Nanobody design against a Sandaracinus RelE/ParE family toxin

The site on this type II toxin-antitoxin system RelE/ParE family toxin from Sandaracinus mixes two kinds of chemistry. Acidic side chains sit among leucines and alanines on a largely helical surface, bordered by strands and the N-terminus. A binder has to cover the nonpolar parts while leaving the charged and polar groups either partnered or in water.

Target sequence, possibly one domain of the protein: MLRAKLTPRARGELTRITEWWRAERPSAPELVLDELEAALATLTTAPHLGVAYPRARPGTRRFLLTQTRFHVDYAVRGGDLIVLSIWSSLRRHGPRLG

Starting nanobody, numbered sequentially rather than by an antibody scheme: QVQLQESGGGLVQAGGSLRLSCAASGRTISRYNIGWFRQAPGKEREFVATVDVKFPRLVYADFVKGRFTLSRDNAKNMVYLQMNSLKPEDTAVYYCGAIGIRIGGEEVPLKTYWGQGTQVTVSS

Co-folded model of the target and the binder:
């Protein structure tokens, strides 16, 4: 079972996303964080579930949070699952990873 | 703070079916994804299926290929694994597991709880 870690970029993105979500969705203000935590619990046990996304780097995968519609870009490095970026699936282009 | 109790294992012929049950309890059980893992002798424990605690996402390992169905009764805190079309390579001890993650500081701590396991043996 892998350990989950967030890059400084992904942590900054999560902070901005959760602040935005709380302001825009006051009836379910923690939904993004809750869904991300549940998804990471799943991915640490089944890291291959994300779709391969080699345009960023070899070994990068992308997992969709189906309720909040955010993508989680991640890689497996050693015994770690590294969250590289979190971003809205409603954007036409993903963030640059590198 | 989370207790897990498996049942329903046994001996079955290839092609047969079994239904595993996991009774989950504890004040914080709603913070955990609940799933099934298995371990054959001399092998590492491997993922079989999981359900998200708050989001009805069912996830299966590739080897399941539609043969197993995970379901959850939230009122009873029960998680079930219906195993159909069993093969000899499905022989293992099956564990119920609770997996939780909290994101708050620089680290992302993972907490896990395991049941005692239930033996599944599939004869050819």
């Amino acid at each position: 079972m892998l350990r989950a870690k967030l890059t400084p970029r992904a942590r900054g993105e999560l902070t901005r996303i959760t602040e935005w979500w709380r302001a825009e969705r006051p009836s379910a203000p923690e939904l993004v964080l809750d869904e991300l935590e549940a998804a990471l619990a799943t991915l640490t046990t089944a890291p291959h579930l994300g779709v391969a996304y080699p345009r960023a780097r070899p070994g990068t995968r992308r997992f969709l949070l189906t309720q909040t519609r955010f993508h989680v870009d991640y890689a497996v490095r050693g015994g770690d699952l590294i969250v590289l970026s979190i971003w809205s699936s409603l954007r036409r282009h993903g963030p640059r990873l590198g | 703070q989370v207790q897990l109790q498996e049942s329903g294992g046994g001996l079955v012929q290839a092609g047969g079916s079994l239904r595993l049950s996991c009774a989950a309890s504890g004040r914080t059980i709603s913070r955990y994804n609940i799933g099934w893992f298995r371990q054959a002798p001399g092998k590492e424990r491997e993922f079989v299926a999981t359900v998200d605690v708050k989001f009805p996402r069912l996830v299966y390992a590739d080897f399941v290929k539609g043969r197993f169905t995970l379901s959850r009764d939230n009122a009873k805190n029960m998680v079930y694994l219906q195993m159909n079309s069993l093969k000899p390579e499905d022989t293992a001890v099956y564990y119920c597991g609770a997996i939780g993650i909290r994101i708050g500081g620089e680290e992302v701590p993972l907490k896990t709880y395991w049941g005692q396991g239930t033996q599944v043996t599939v004869s050819s």

Both the structures and the verdicts on whether binding rose, fell or held were computed, not measured. In each trial a script mutated the template, meaning the best nanobody so far, and the variant was compared with that template. Mutations always refer to the binder and came in pairs, which limits what can be credited to either one.

Trial 1. K54R in CDR2 and G105S in CDR3 gave a better predicted binder. R54 kept the salt bridge that lysine had made with target D34, and S105 kept the backbone hydrogen bond to target R11. The contacts therefore did not explain the gain, although arginine's broad guanidinium group may pair with a carboxylate more effectively. Both mutations entered the template.

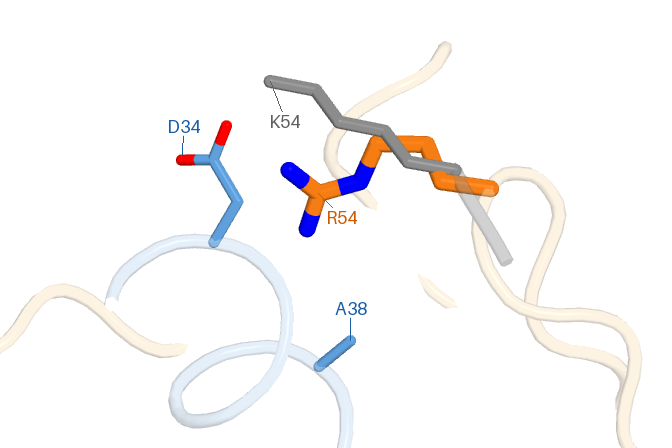
K54R near target D34 and A38, with the old side chain in gray, the new one in orange and target residues in blue. Dashes in these pictures mark polar contacts in a single prediction; some don't hold up in repeat predictions, and the text doesn't count them.

Trial 2. With R31E in CDR1 and F55S in CDR2, the design ranked far worse. In the template, R31 had formed a salt bridge with target D34, while F55 lay against target L31, D34, E35, A38 and Q67. The variant could not be placed reliably on the target, so its contacts were unknown. Turning a partner of D34 into a like charge was a plausible cause, but the aromatic ring had been removed at the same time.

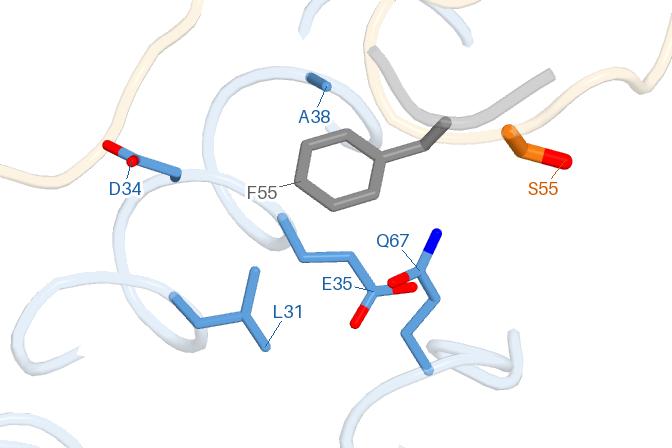
F55S, with the variant laid onto the template's pose, beside target L31, D34, E35, A38 and Q67.

Trial 3. F55D and R57K, both in CDR2, were predicted to bind much more weakly. D55 hydrogen-bonded to target T66 and still touched Q67, but it gave up the rest of the ring's packing and brought a negative charge close to target E35. K57 only grazed target F63, against which arginine had packed. Repulsion at the acidic helix seemed the likeliest problem, though it was not tested alone.

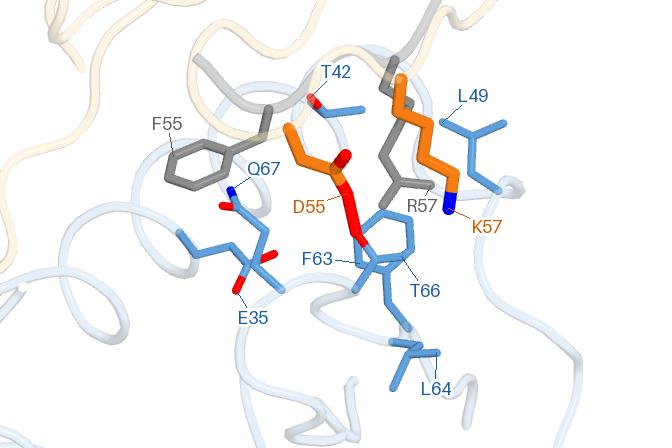
F55D and R57K among target residues including E35, F63, T66 and Q67.

Trial 4. N33Y in CDR1 with I101Y in CDR3 was inferior by the score. Y33 exchanged a hydrogen bond to target T42 for one to T45 and packed on A41 and T42. Y101 left target E37 and A41, kept L40, and reached T44 and the backbone of A4. New contacts appeared elsewhere, but binder R31 lost its salt bridge with target D34, and binder I103 lost target L14. The two large rings may have disturbed the fit of their neighbors.

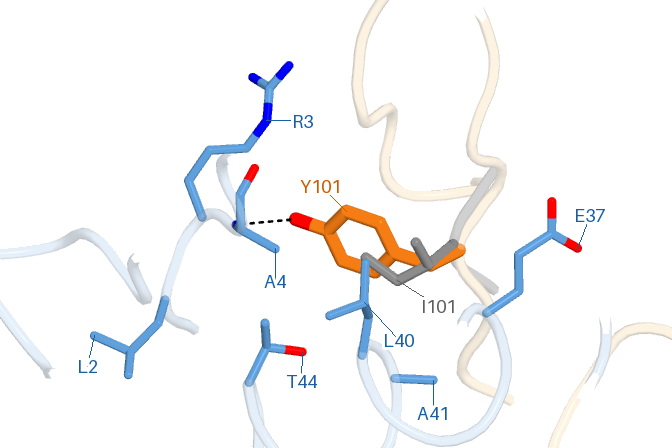
I101Y with target A4, E37, L40, A41 and T44 among the residues around it.

Trial 5. R54H in CDR2 and R102S in CDR3 made a far poorer predicted binder. H54 held no stable contact with the target, so this position's salt bridge to target D34 disappeared. Position 102 only brushed target E37, before and after. Histidine is shorter than arginine and mostly neutral, which suggested that the site needed reach and positive charge at 54, although the pair removed two arginines at once.

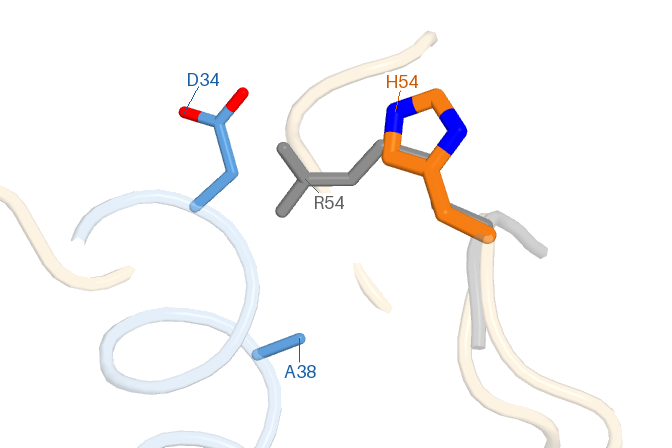
R54H beside target D34 and A38.

Trial 6. Predicted affinity decreased with N33Y and R102Q. Y33 again packed on target A41 and T42 in place of asparagine's hydrogen bond to T42, and Q102 was as peripheral to target E37 as arginine had been. Binder I101 also lost its packing on E37. Tyrosine at 33 had now ranked worse with two different partners, hinting that the ring fitted poorly against the helix.

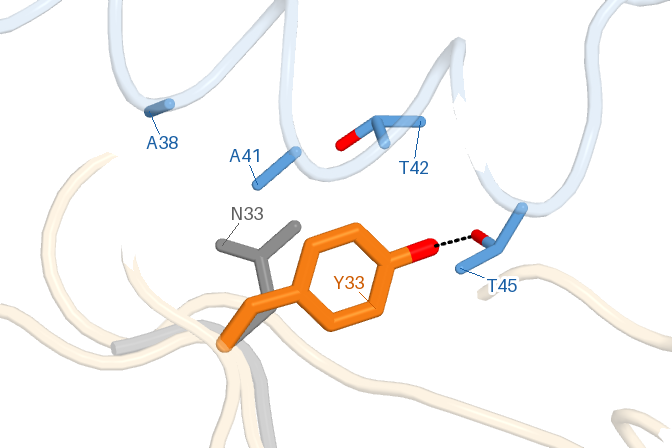
N33Y facing target A38, A41, T42 and T45.

Trial 7. N33F together with I101E ranked much worse. F33 lay on target A41, T42 and T45 but had no side-chain group to hydrogen-bond with T42. Where isoleucine had packed on target E37, L40 and A41, E101 made only a glancing contact with E37. Further along CDR3, I103 lost target L40, and G104 and S105 lost their backbone hydrogen bonds to target R11. A carboxylate facing a nonpolar patch beside another acid may have loosened the loop.

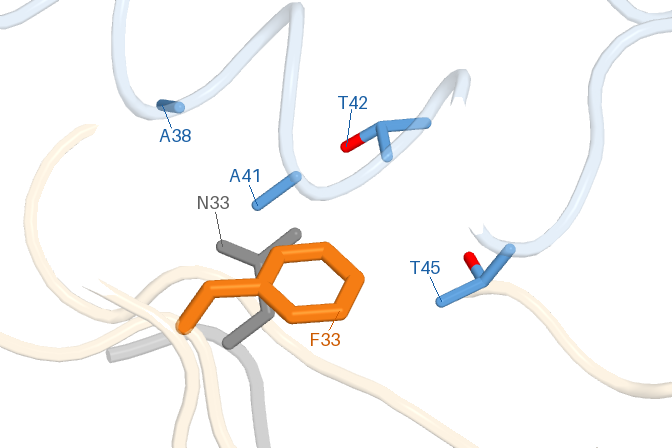
N33F facing target A38, A41, T42 and T45.

Trial 8. L110Q and T112E, both in CDR3, were superior by the score. Leucine had simply packed on target M1, whereas Q110 hydrogen-bonded to the backbone of target L2 and A4 and packed on R3. E112 rested on M1, as threonine had. An amide can both donate and accept hydrogen bonds, which suits an exposed stretch of backbone and offered a likely reason for the gain, though E112 may have contributed. Both mutations were carried forward.

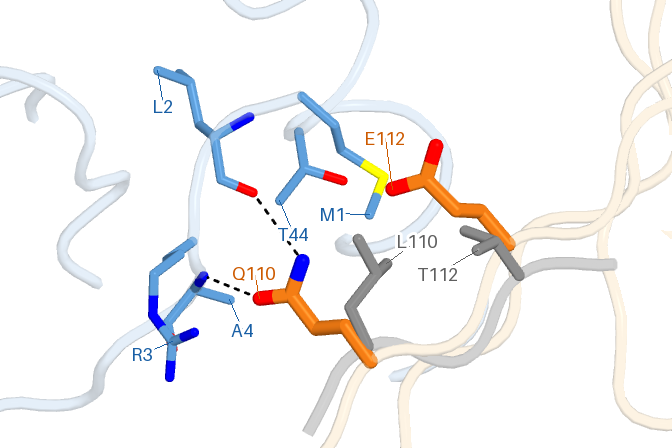
L110Q and T112E near target M1, L2, R3, A4 and T44.

Trial 9. N33T and F55S left predicted affinity about unchanged. T33 kept contact with target A41 but lost asparagine's hydrogen bonds to T42 and the A38 backbone, and S55 only skimmed target E35, A38 and Q67. Binder T50 picked up a hydrogen bond to T42, and R54 switched its salt bridge from target D34 to E37, perhaps compensating. The ring at 55 was dispensable here, which cast more suspicion on R31E in trial 2. The template was retained.

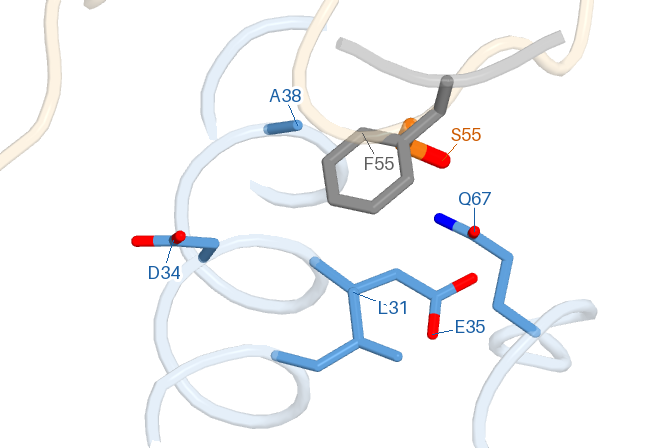
F55S beside target L31, D34, E35, A38 and Q67.

Trial 10. R57K in CDR2 with E106T in CDR3 ranked about level with the template. Arginine had packed on target F63 and T66 and hydrogen-bonded to the L64 backbone, while lysine made only faint contact with these residues. Position 106 stayed at the fringe of target R11. Neither mutation was kept, but the tolerance of K57 pointed to F55D as the main liability in trial 3.

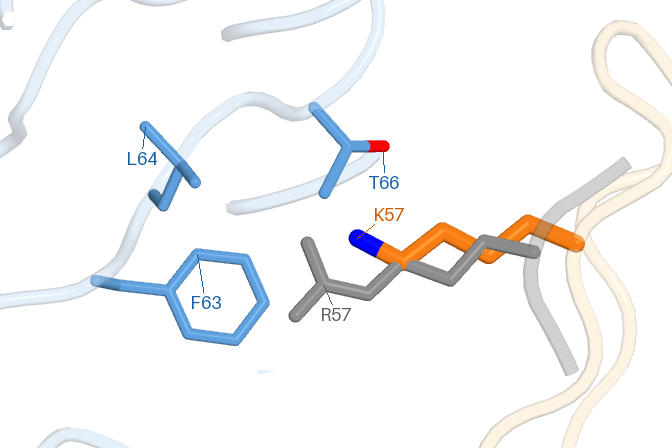
R57K near target F63, L64 and T66.

Trial 11. N33S and R102S gave an equivalent predicted binder and were not adopted. S33 lost asparagine's hydrogen bonds and scarcely reached target A38 and A41, and S102 remained marginal to target E37. A small side chain at 33 thus seemed acceptable even without those bonds. Since R102S passed here, R54H became the more probable cause of the drop in trial 5.

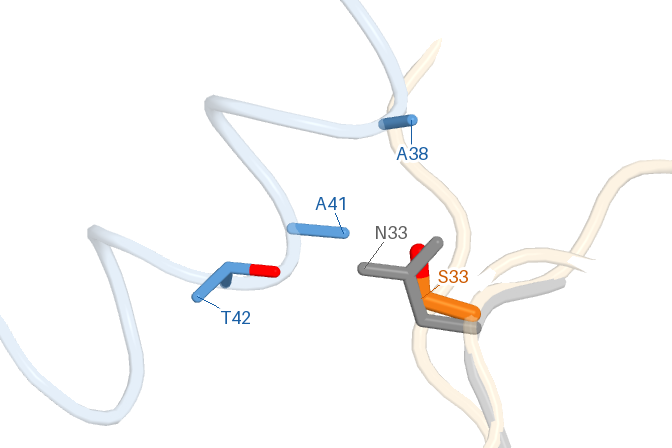
N33S facing target A38, A41 and T42.

Trial 12. Predicted affinity held roughly steady with N33V and Q110K. V33 packed only on target A41. K110 kept the hydrogen bond to the backbone of target L2 but lost those contacts that glutamine had made with A4 and R3, while binder framework residues F37 and W114 gained packing on target M1. A long hydrogen-bond donor apparently sufficed at 110, and the template stayed as it was.

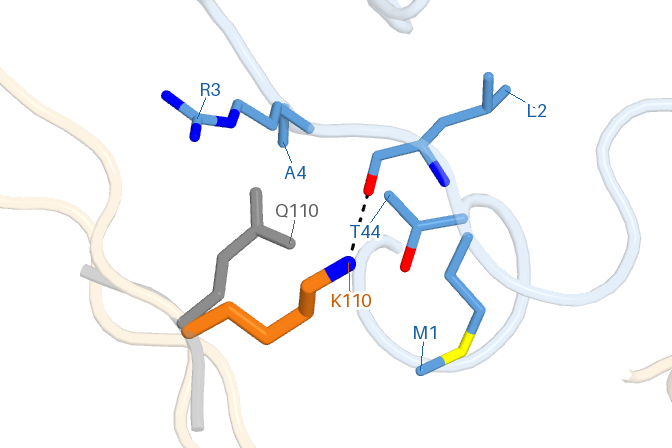
Q110K near target M1, L2, R3, A4 and T44.

Trial 13. I101N and R102H, neighbors in CDR3, were predicted to bind more weakly. N101 still touched target L40 and made a hydrogen bond to the A41 backbone, but it lost isoleucine's packing on A41 and T44. H102 remained on the outskirts of target E37. Binder Q110 also lost its bond to the backbone of target L2. Tyrosine, glutamate and asparagine at 101 had all appeared in poorer designs, consistent with a preference for a compact aliphatic side chain.

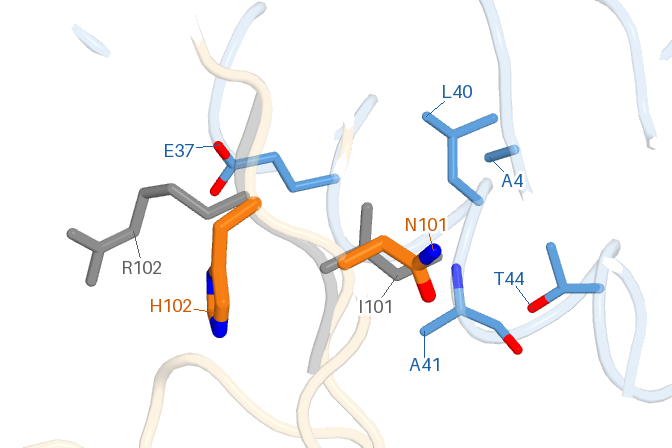
I101N and R102H near target A4, E37, L40, A41 and T44.

Trial 14. R31F and F55V were comparable to the template by the score and did not replace it. F31 made no lasting contact, forfeiting arginine's salt bridges with target D34 and E37, but binder R54 and R102 each gained one with E37. V55 packed on target D34, E35 and Q67 without reaching L31 or A38. Losing the charge at 31 seemed tolerable when other arginines could cover the acids, whereas reversing it may not have been.

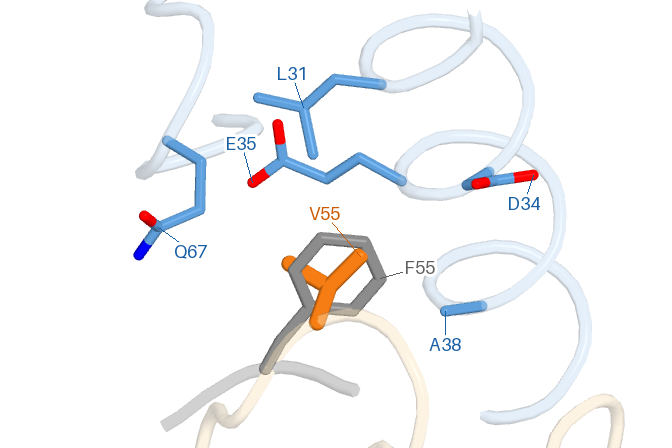
F55V beside target L31, D34, E35, A38 and Q67.

Trial 15. With D52W and P56G in CDR2, predicted affinity increased. Aspartate had packed only on target A38, whereas W52 spread across A38, A39 and F63 and hydrogen-bonded to T42. G56 gave up proline's contact with target Q67. The indole plausibly suited this spot by covering nonpolar surface while offering an NH to the threonine, and it removed a negative charge near an acidic helix. Glycine may also have let the loop adjust, so the credit could not be divided. Both mutations joined the template.

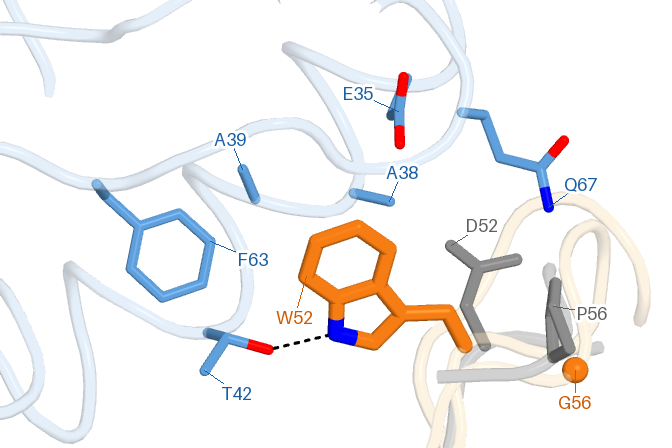
D52W and P56G among target E35, A38, A39, T42, F63 and Q67.

Trial 16. I103L and E106Q in CDR3 ranked about the same as the template and were not kept. L103 occupied the same pocket of target L14, L33, L36, E37 and L40, preserved the backbone hydrogen bond to E37 and added one to R11. Q106 retained its own backbone bond to target R11, although binder G104 lost one. The pocket appeared to accept either aliphatic isomer, and a main-chain bond at 106 needed no particular side-chain charge.

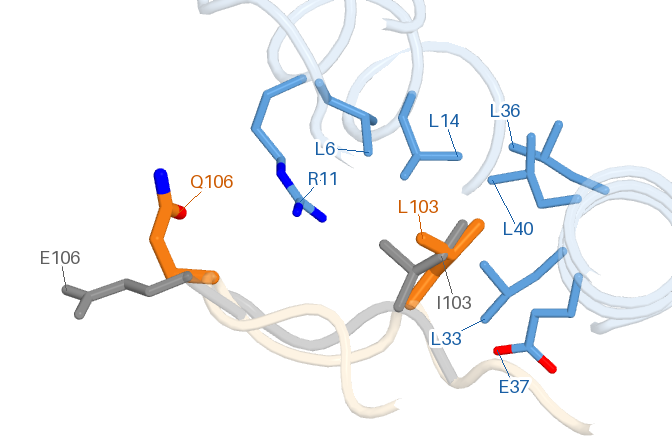
I103L and E106Q near target residues including R11, L14, L33, L36, E37 and L40.

Trial 17. F55I and R102Y produced a much poorer predicted binder. The nanobody adopted a different pose, in which I55 packed on target E37 and A38 and made a backbone hydrogen bond to E37. Y102 had no persistent contact. Since serine and valine had been tolerated at 55, and serine at 102, the local contacts did not explain the result, and neither mutation could be singled out.

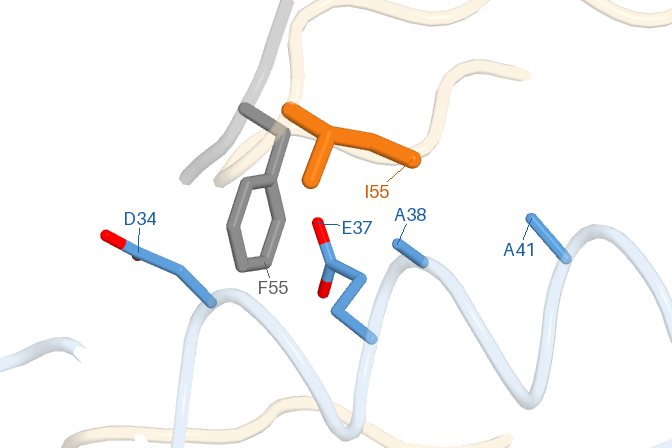
F55I, with the old binder laid onto the new pose, near target D34, E37, A38 and A41.

Trial 18. I103D and Q110W in CDR3 were far inferior by the score. No trustworthy pose emerged, so only the old contacts could be read. I103 had filled the target's leucine-rich pocket, where a carboxylate would be costly to bury and would lie near target E37. Q110 had bonded to the backbone of target L2 and A4, a role that a bulky indole might fill poorly. Either mutation, or both, could have undone the fit.

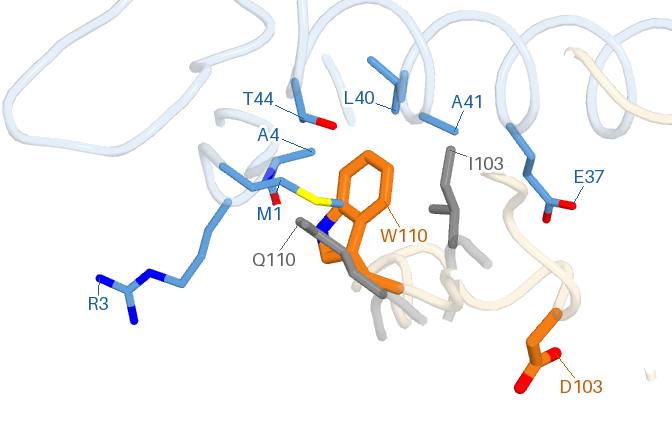
Q110W and I103D near target M1, R3, A4, E37, L40, A41 and T44.

Trial 19. R57K and V59I in CDR2 left predicted binding essentially unchanged. K57 traded arginine's packing on target F63 and its hydrogen bond to the L64 backbone for a hydrogen bond to T66. I59 packed on target L49, which valine had only just reached. This edge of the interface seemed to accept conservative swaps without rewarding them, and the template stood.

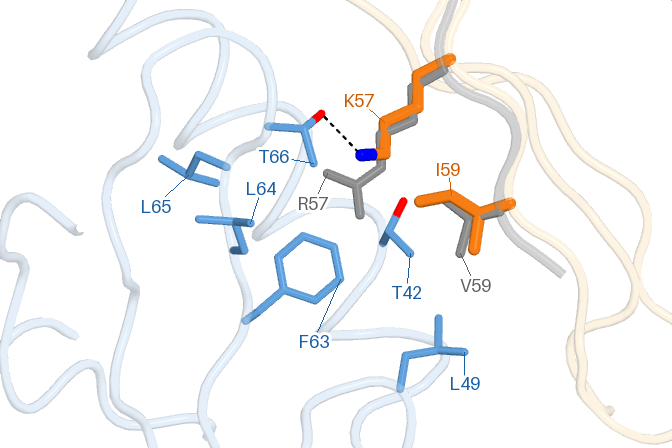
R57K and V59I near target T42, L49, F63, L64, L65 and T66.

The best design overall came from trial 15 and carried D52W, K54R, P56G, G105S, L110Q and T112E. It ranked far better than the starting nanobody, and its interface was predicted with confidence.

Final sequence: QVQLQESGGGLVQAGGSLRLSCAASGRTISRYNIGWFRQAPGKEREFVATVWVRFGRLVYADFVKGRFTLSRDNAKNMVYLQMNSLKPEDTAVYYCGAIGIRIGSEEVPQKEYWGQGTQVTVSS

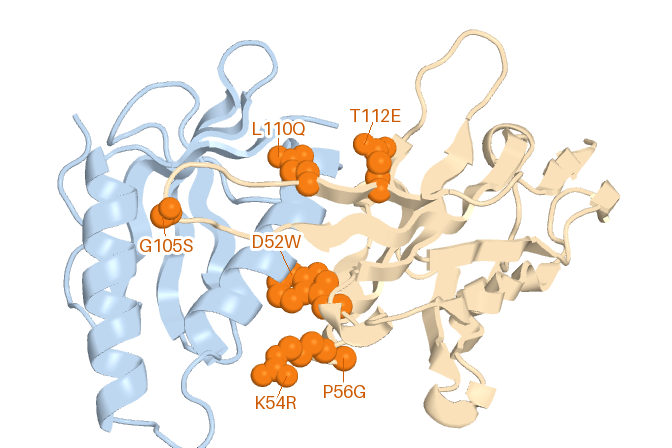
The final complex, with the target in pale blue, the binder in pale orange and the side chains that differ from the start as orange spheres.

The predictions favored an aliphatic core in CDR3, with isoleucine at 101 on target L40 and A41, and isoleucine or leucine at 103 in the pocket lined by target L14, L33, L36 and L40. Around it, the backbone of binder residues 104 to 106 held target R11, and a long donor at 110, glutamine or lysine, bonded to the target's N-terminal backbone. In CDR2 they favored tryptophan at 52, over target A38, A39 and F63 and bonded to T42, accompanied by glycine at 56. They also favored arginine at 54, facing target D34.

Binder position 33 did best with a small side chain, whether asparagine, serine, threonine or valine. Positions 57, 59 and 106 tolerated modest changes, and phenylalanine at 55 could give way to serine or valine. The predictions disfavored acids at binder positions 31, 55, 101 and 103, rings at 33, tyrosine or asparagine at 101, and histidine at 54, as well as tryptophan at 110 alongside D103 and the pairing of I55 with Y102. Because every trial changed two residues, each of these preferences remained an inference.